Scientist: A leucine on one of the target's strands meets both CDR2 and CDR3 of our nanobody. The target is a transposase IS204/IS1001/IS1096/IS1165 zinc-finger domain-containing protein from Caldicellulosiruptor.

Target: MHNHNYITELLKSKDIILHQVVESEKEVELHISQTQKPHKCPKCGSITSKIHDYRVQRVKDVPIMGKRTYLVLRKRRYVCKECGKKFFEQISFWVSDNQ

Starting nanobody: QVQLVESGGGLVQAGDSLRLSCAASGRTDSNYAIGWFRQALGKEREFVAVILSIGGFTYYTDSVKGRFTISRDNAKNTVYLQMNSLKPEDTAVYYCARLRLPINIARIDTSDADYWGQGTQVTVSS

Co-folded model of the target and the binder:
């Protein structure tokens, strides 16, 4: 029986793209994004794929490789073409808020 | 350029173990993974296992989980595939490959590989 860390489980998702692994002396960063999908506007319900901008979130995870491990998640914000509402892509996985 | 050389294949009986080796030589960079693929007679080449070049993260196809273990020895620049509890269905030519990022680890296929080894035959008799 194996305990899976969060990163191992996350990388098993077909919706996650691993772009880069960056290692320094004490840290490992995994640079990821989600596959792009059309999203329903939370205000008006119209479907949009129009990207407004991107935000990067750096999330600490549990070390299992002898170094501090971080996810570097590039998140999309969409903009609704009908009502102008800006909103983040739906995140299909849980991220820890203990950094 | 990168060269990959597999070894360790052979003829064994069901239930036996084998360890495959993939020795890598040539220029390497930090944004790759090493994977094993296999091709049974009359079938398409399929993903078996992958290990990232940094961090030691591994991923396996469902049919080998719990039986196969991928590992690496950085001093020898060699990746291993330990295959336990072998079944006749594991019979195939096994290929080592270098995979480039970006990749979707859950959907690895042959198009993700930029360098291939020549393959080593594994035959499991019942």
């Amino acid at each position: 029986m194996h305990n899976h860390n969060y990163i191992t489980e996350l990388l098993k998702s077909k919706d996650i793209i691993l772009h880069q692994v960056v290692e320094s002396e004490k840290e490992v960063e995994l640079h990821i994004s989600q596959t792009q999908k059309p999203h329903k506007c939370p205000k008006c319900g119209s479907i949009t794929s129009k990207i407004h901008d991107y935000r990067v979130q750096r999330v600490k995870d549990v070390p299992i490789m002898g170094k501090r491990t971080y996810l570097v998640l590039r998140k999309r914000r969409y903009v609704c073409k009908e009502c102008g509402k800006k909103f983040f892509e739906q995140i299909s996985f849980w991220v820890s808020d203990n950094q | 350029q990168v060269q990959l050389v597999e070894s360790g294949g052979g003829l064994v009986q069901a239930g036996d173990s084998l360890r495959l080796s993939c020795a890598a030589s040539g220029r390497t960079d930090s944004n790759y993974a090493i994977g094993w693929f296999r091709q049974a007679l009359g079938k398409e080449r399929e993903f078996v296992a992958v290990i990232l070049s940094i961090g030691g993260f591994t991923y396996y196809t469902d049919s080998v989980k719990g039986r196969f273990t991928i590992s690496r020895d950085n001093a020898k620049n060699t990746v291993y595939l330990q295959m336990n509890s072998l079944k006749p269905e594991d019979t195939a030519v096994y290929y080592c490959a270098r995979l480039r990022l970006p990749i979707n680890i859950a959907r690895i296929d042959t198009s993700d590989a930029d360098y291939w080894g020549q393959g080593t035959q594994v035959t499991v008799s019942s």

Colleague: That is Leu18, numbering sequentially along each chain rather than by an antibody scheme. The site spans its strand, a helix including Ile7 to Lys12, and nearby loops. All structures and binding effects here are computed and may be mistaken.

Scientist: The first step is N104E in CDR3. Binder Asn104 rests against target Lys14 and hydrogen-bonds to its backbone.

Colleague: It is predicted to be deleterious. Glu104 only grazes Lys14, Ile16, Ile17 and Thr35. Binder Ile105 gains strand contacts, but binder Tyr59 loses target Lys12. A charge probably sits poorly beside those isoleucines.

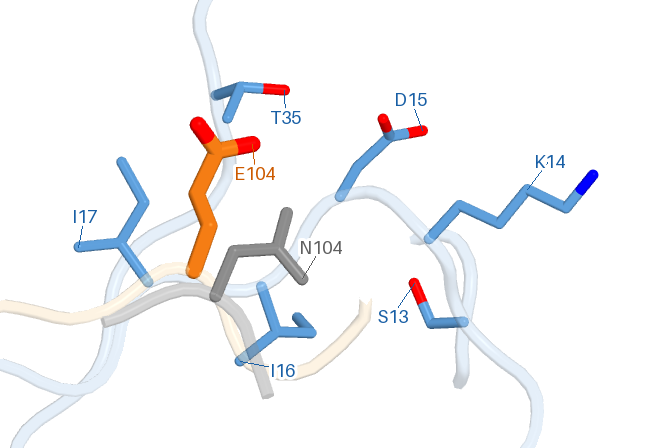
N104E near target Lys14, Ile16 and Ile17, with the old side chain gray, the new one orange and target residues blue. Dashes in these pictures mark polar contacts in a single prediction; the text counts only contacts that most of the models share.

Scientist: What about F57S in CDR2, where Phe57 lies against target Ile7 and Leu30?

Colleague: That is predicted to be strongly deleterious, and no reliable binding arrangement emerges. Serine is probably too small and polar to cover this hydrophobic patch.

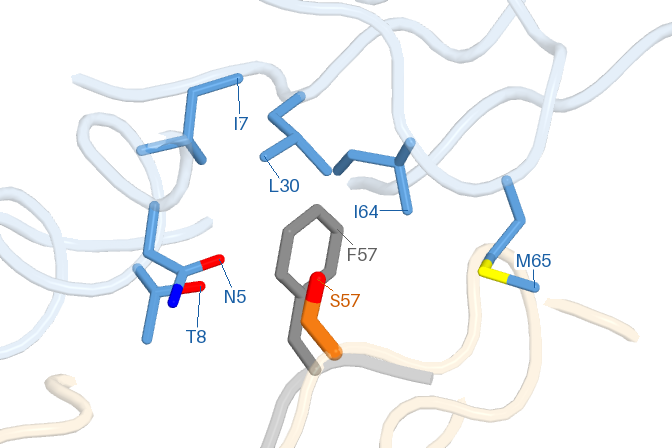
F57S with target Ile7, Leu30 and Ile64.

Scientist: And P102R? This CDR3 proline touches target His19.

Colleague: The predicted effect is severely deleterious, leaving the nanobody's placement uncertain. Proline restricts the backbone and may hold the loop in shape, which a long, flexible arginine would not.

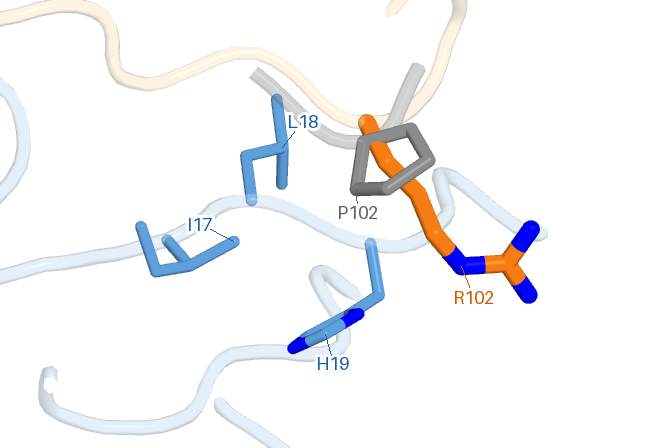
P102R overlaid on the earlier design's pose, near target Ile17, Leu18 and His19.

Scientist: Suppose Asn104, with its hydrogen bond to target Lys14, changes through N104I.

Colleague: This is predicted to be beneficial, giving the best design so far. Ile104 lies against Lys14 and Ile17. Both glutamate and isoleucine give up the hydrogen bond, so the likely difference is that isoleucine suits Ile17 and the hydrocarbon part of the lysine.

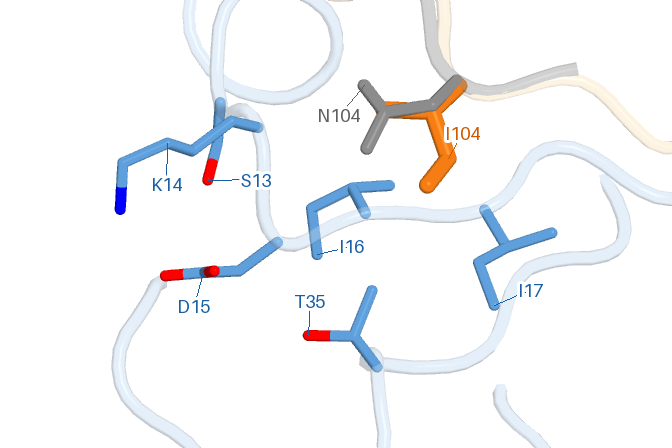
N104I with target Lys14 and Ile17.

Scientist: With Ile104 in place, what does G56S do? Gly56 in CDR2 has no lasting target contact.

Colleague: It is predicted to be neutral and is not kept. Ser56 reaches target Met65, while binder Asn31 loses a hydrogen bond to the target's Val21 backbone. The two changes may cancel.

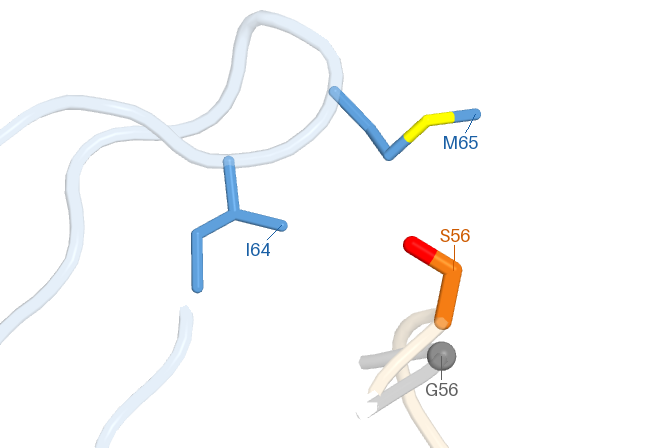
G56S with target Ile64 and Met65.

Scientist: Next is I54V, at a CDR2 residue touching target Val21 and Glu23.

Colleague: Neutral is the prediction, so Ile54 stays. Valine reaches the same residues, suggesting that isoleucine's extra carbon adds little.

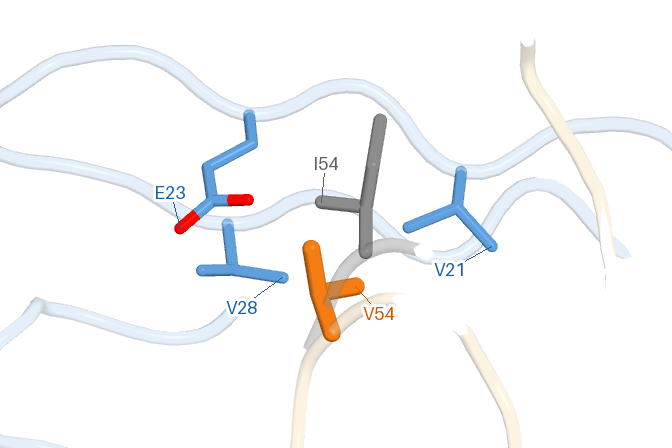
I54V with target Val21, Glu23 and Val28.

Scientist: How about I103S in CDR3? The backbones of Ile103 and target Leu18 share a hydrogen bond.

Colleague: It is predicted to be highly deleterious, with no dependable docking. Serine has the same backbone groups, so the side chain presumably matters too. Branched isoleucine favors an extended conformation and may shield the bond from water.

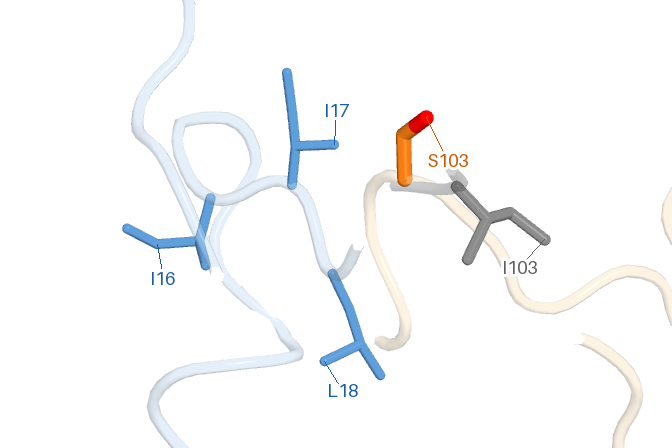
I103S with target Ile16, Ile17 and Leu18.

Scientist: Does I54F change things, again at the contact with target Val21 and Glu23?

Colleague: It is predicted to be neutral and is set aside. Phe54 meets Val21, Val28 and Leu30, and binder Arg107 gains a hydrogen bond to the Lys14 backbone, but binder Ile105 loses Leu11. Position 54 seems tolerant of hydrophobic side chains of different sizes.

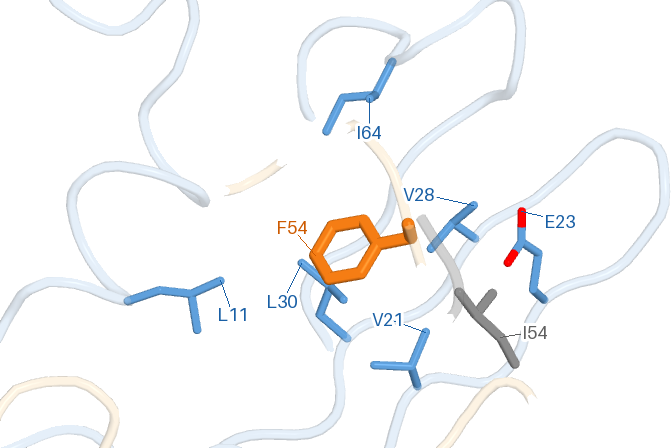
I54F with target Val21, Val28 and Leu30.

Scientist: Then I105Y, where Ile105 in CDR3 sits against Leu11 of the target's helix?

Colleague: The substitution is predicted to be markedly deleterious. Tyr105 still touches Leu11, but binder Tyr59 loses target Lys12. The larger ring may disturb how the nanobody sits on the helix.

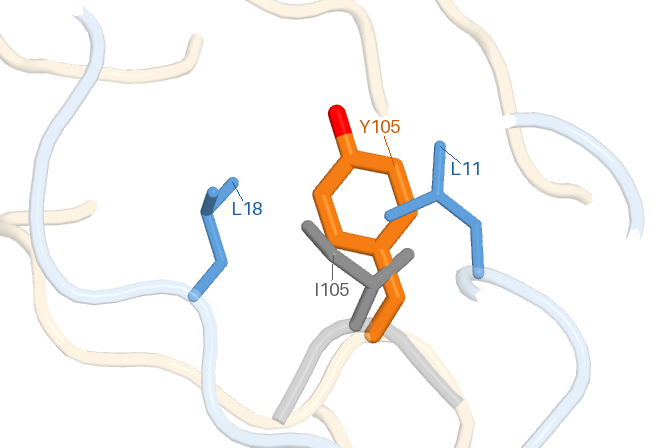
I105Y with target Leu11 and Leu18.

Scientist: Its neighbor Ala106 touches target Lys12 and Lys14. What happens with A106F?

Colleague: This is predicted to be sharply deleterious, and the complex cannot be modelled with confidence. There is probably no room for a ring at the end of the helix.

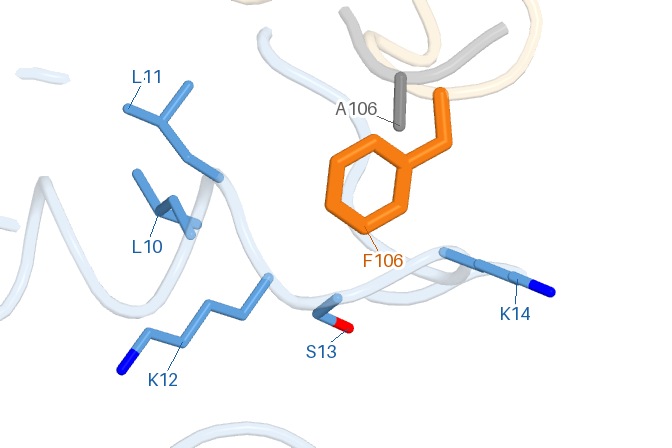
A106F with target Lys12, Ser13 and Lys14.

Scientist: Now L101Y in CDR3. Leu101 lies across target Leu18, His19 and Gln20.

Colleague: That is predicted to be beneficial, and it joins N104I in the best design so far. Tyr101 meets the same residues, while binder Ile54 loses Val21. The contacts alone don't explain the gain, though a flat ring may cover the strand better.

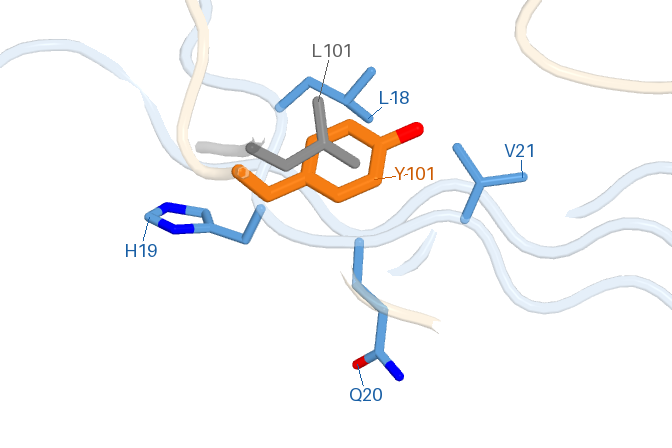
L101Y with target Leu18, His19 and Gln20.

Scientist: And Y101E, replacing the tyrosine over target Leu18, His19 and Gln20?

Colleague: A large deleterious effect is predicted. Glu101 retains only His19, although binder Ile54 regains Val21. Leucine and tyrosine both offer nonpolar surface to this stretch, which glutamate likely cannot match.

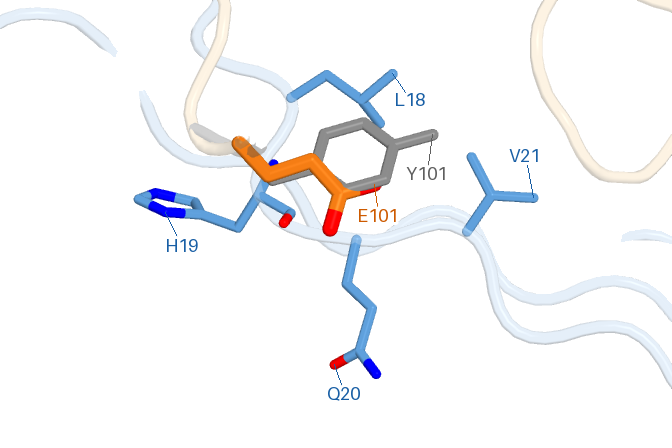
Y101E with target Leu18, His19 and Gln20.

Scientist: What of I103E? In the current design, Ile103 both rests on target Leu18 and bonds to its backbone.

Colleague: It is predicted to be strongly deleterious, with no trustworthy placement. Together with the serine result, this suggests that the pairing needs a hydrophobic side chain beside Leu18.

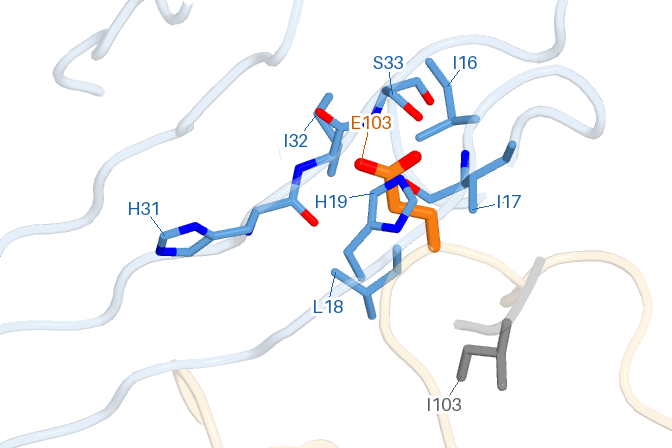
I103E overlaid on the earlier design's pose, near target Ile16, Ile17 and Leu18.

Scientist: Consider R107L in CDR3. Arg107 now only brushes target Lys14.

Colleague: The step is predicted to be neutral, so arginine remains. Leu107 settles against Lys14, and binder Ile54 regains Val21. Removing a positive charge near the lysine might seem helpful, but this position is probably too peripheral to matter.

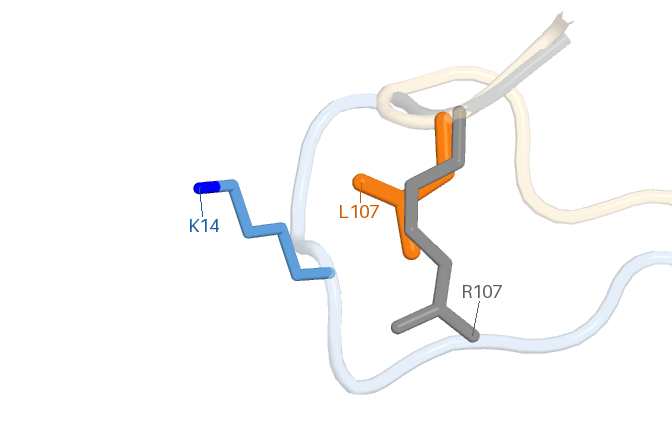
R107L with target Lys14.

Scientist: And A106Q, with Ala106 currently against target Lys14?

Colleague: The prediction is heavily deleterious. Gln106 touches Lys12 and hydrogen-bonds to its backbone, but no longer meets Lys14. With phenylalanine also disfavored, size is the likely problem, and a new hydrogen bond doesn't compensate.

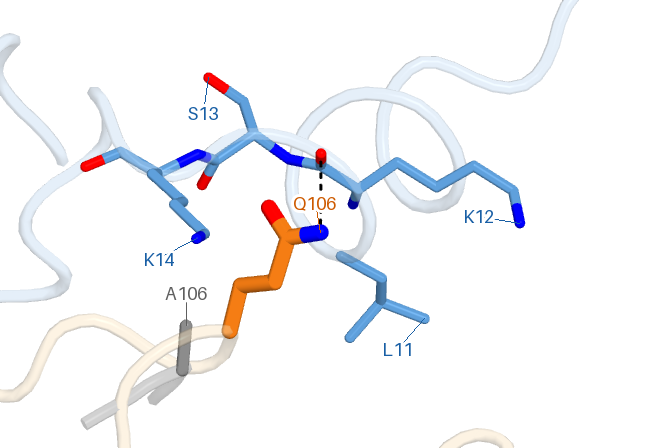
A106Q with target Lys12 and Lys14.

Scientist: What about G55S in CDR2? Gly55 makes only glancing contact with target Ile64 and Met65.

Colleague: It is predicted to be severely deleterious. The Ser55 backbone hydrogen-bonds to target Glu23, and binder Ala106 gains Lys12, so the contacts don't explain the loss. The loop may need a backbone shape that glycine adopts most easily.

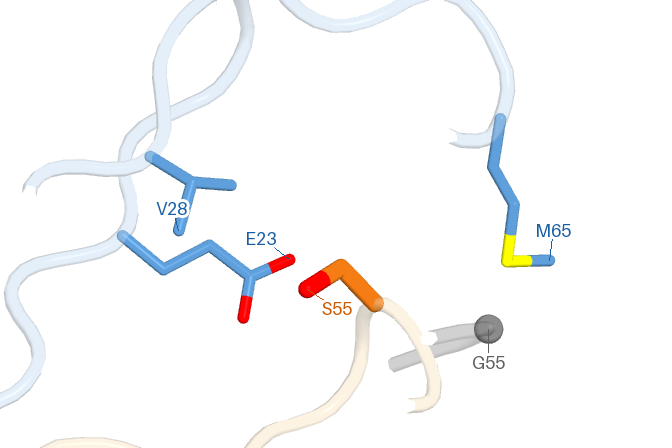
G55S with target Glu23, Val28 and Met65.

Scientist: Which design is best overall?

Colleague: The one with L101Y/N104I. It is predicted to be far better than the start, with moderate confidence in the modelled interface.

Final nanobody: QVQLVESGGGLVQAGDSLRLSCAASGRTDSNYAIGWFRQALGKEREFVAVILSIGGFTYYTDSVKGRFTISRDNAKNTVYLQMNSLKPEDTAVYYCARLRYPIIIARIDTSDADYWGQGTQVTVSS

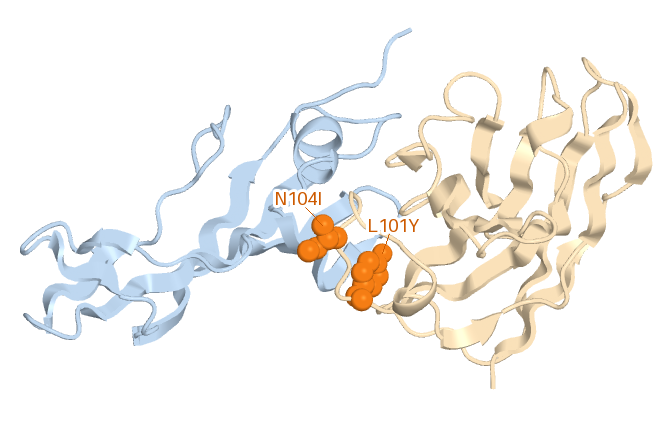
The final complex, with the target pale blue, the binder pale orange and the side chains that differ from the start as orange spheres.

Scientist: So what does this target want from a binder?

Colleague: The predictions favor a largely hydrophobic CDR3 along the target's strand: an aromatic Tyr101 over Leu18, His19 and Gln20, a rigid Pro102 at His19, Ile103 paired with Leu18, and nonpolar Ile104 against Lys14 and Ile17. Toward the helix, they favor aliphatic Ile105 on Leu11 and a small Ala106. In CDR2, they favor glycine at 55 and a large hydrophobic Phe57 covering target Ile7, Leu30 and Ile64, while binder Tyr59 adds helix contacts.

Binder positions 54, 56 and 107 appear tolerant of the substitutions tried. The predictions argue against glutamate at 101, 103 or 104, arginine at 102, serine at 55, 57 or 103, and extra bulk at 105 or 106, even when a larger side chain offers a new hydrogen bond.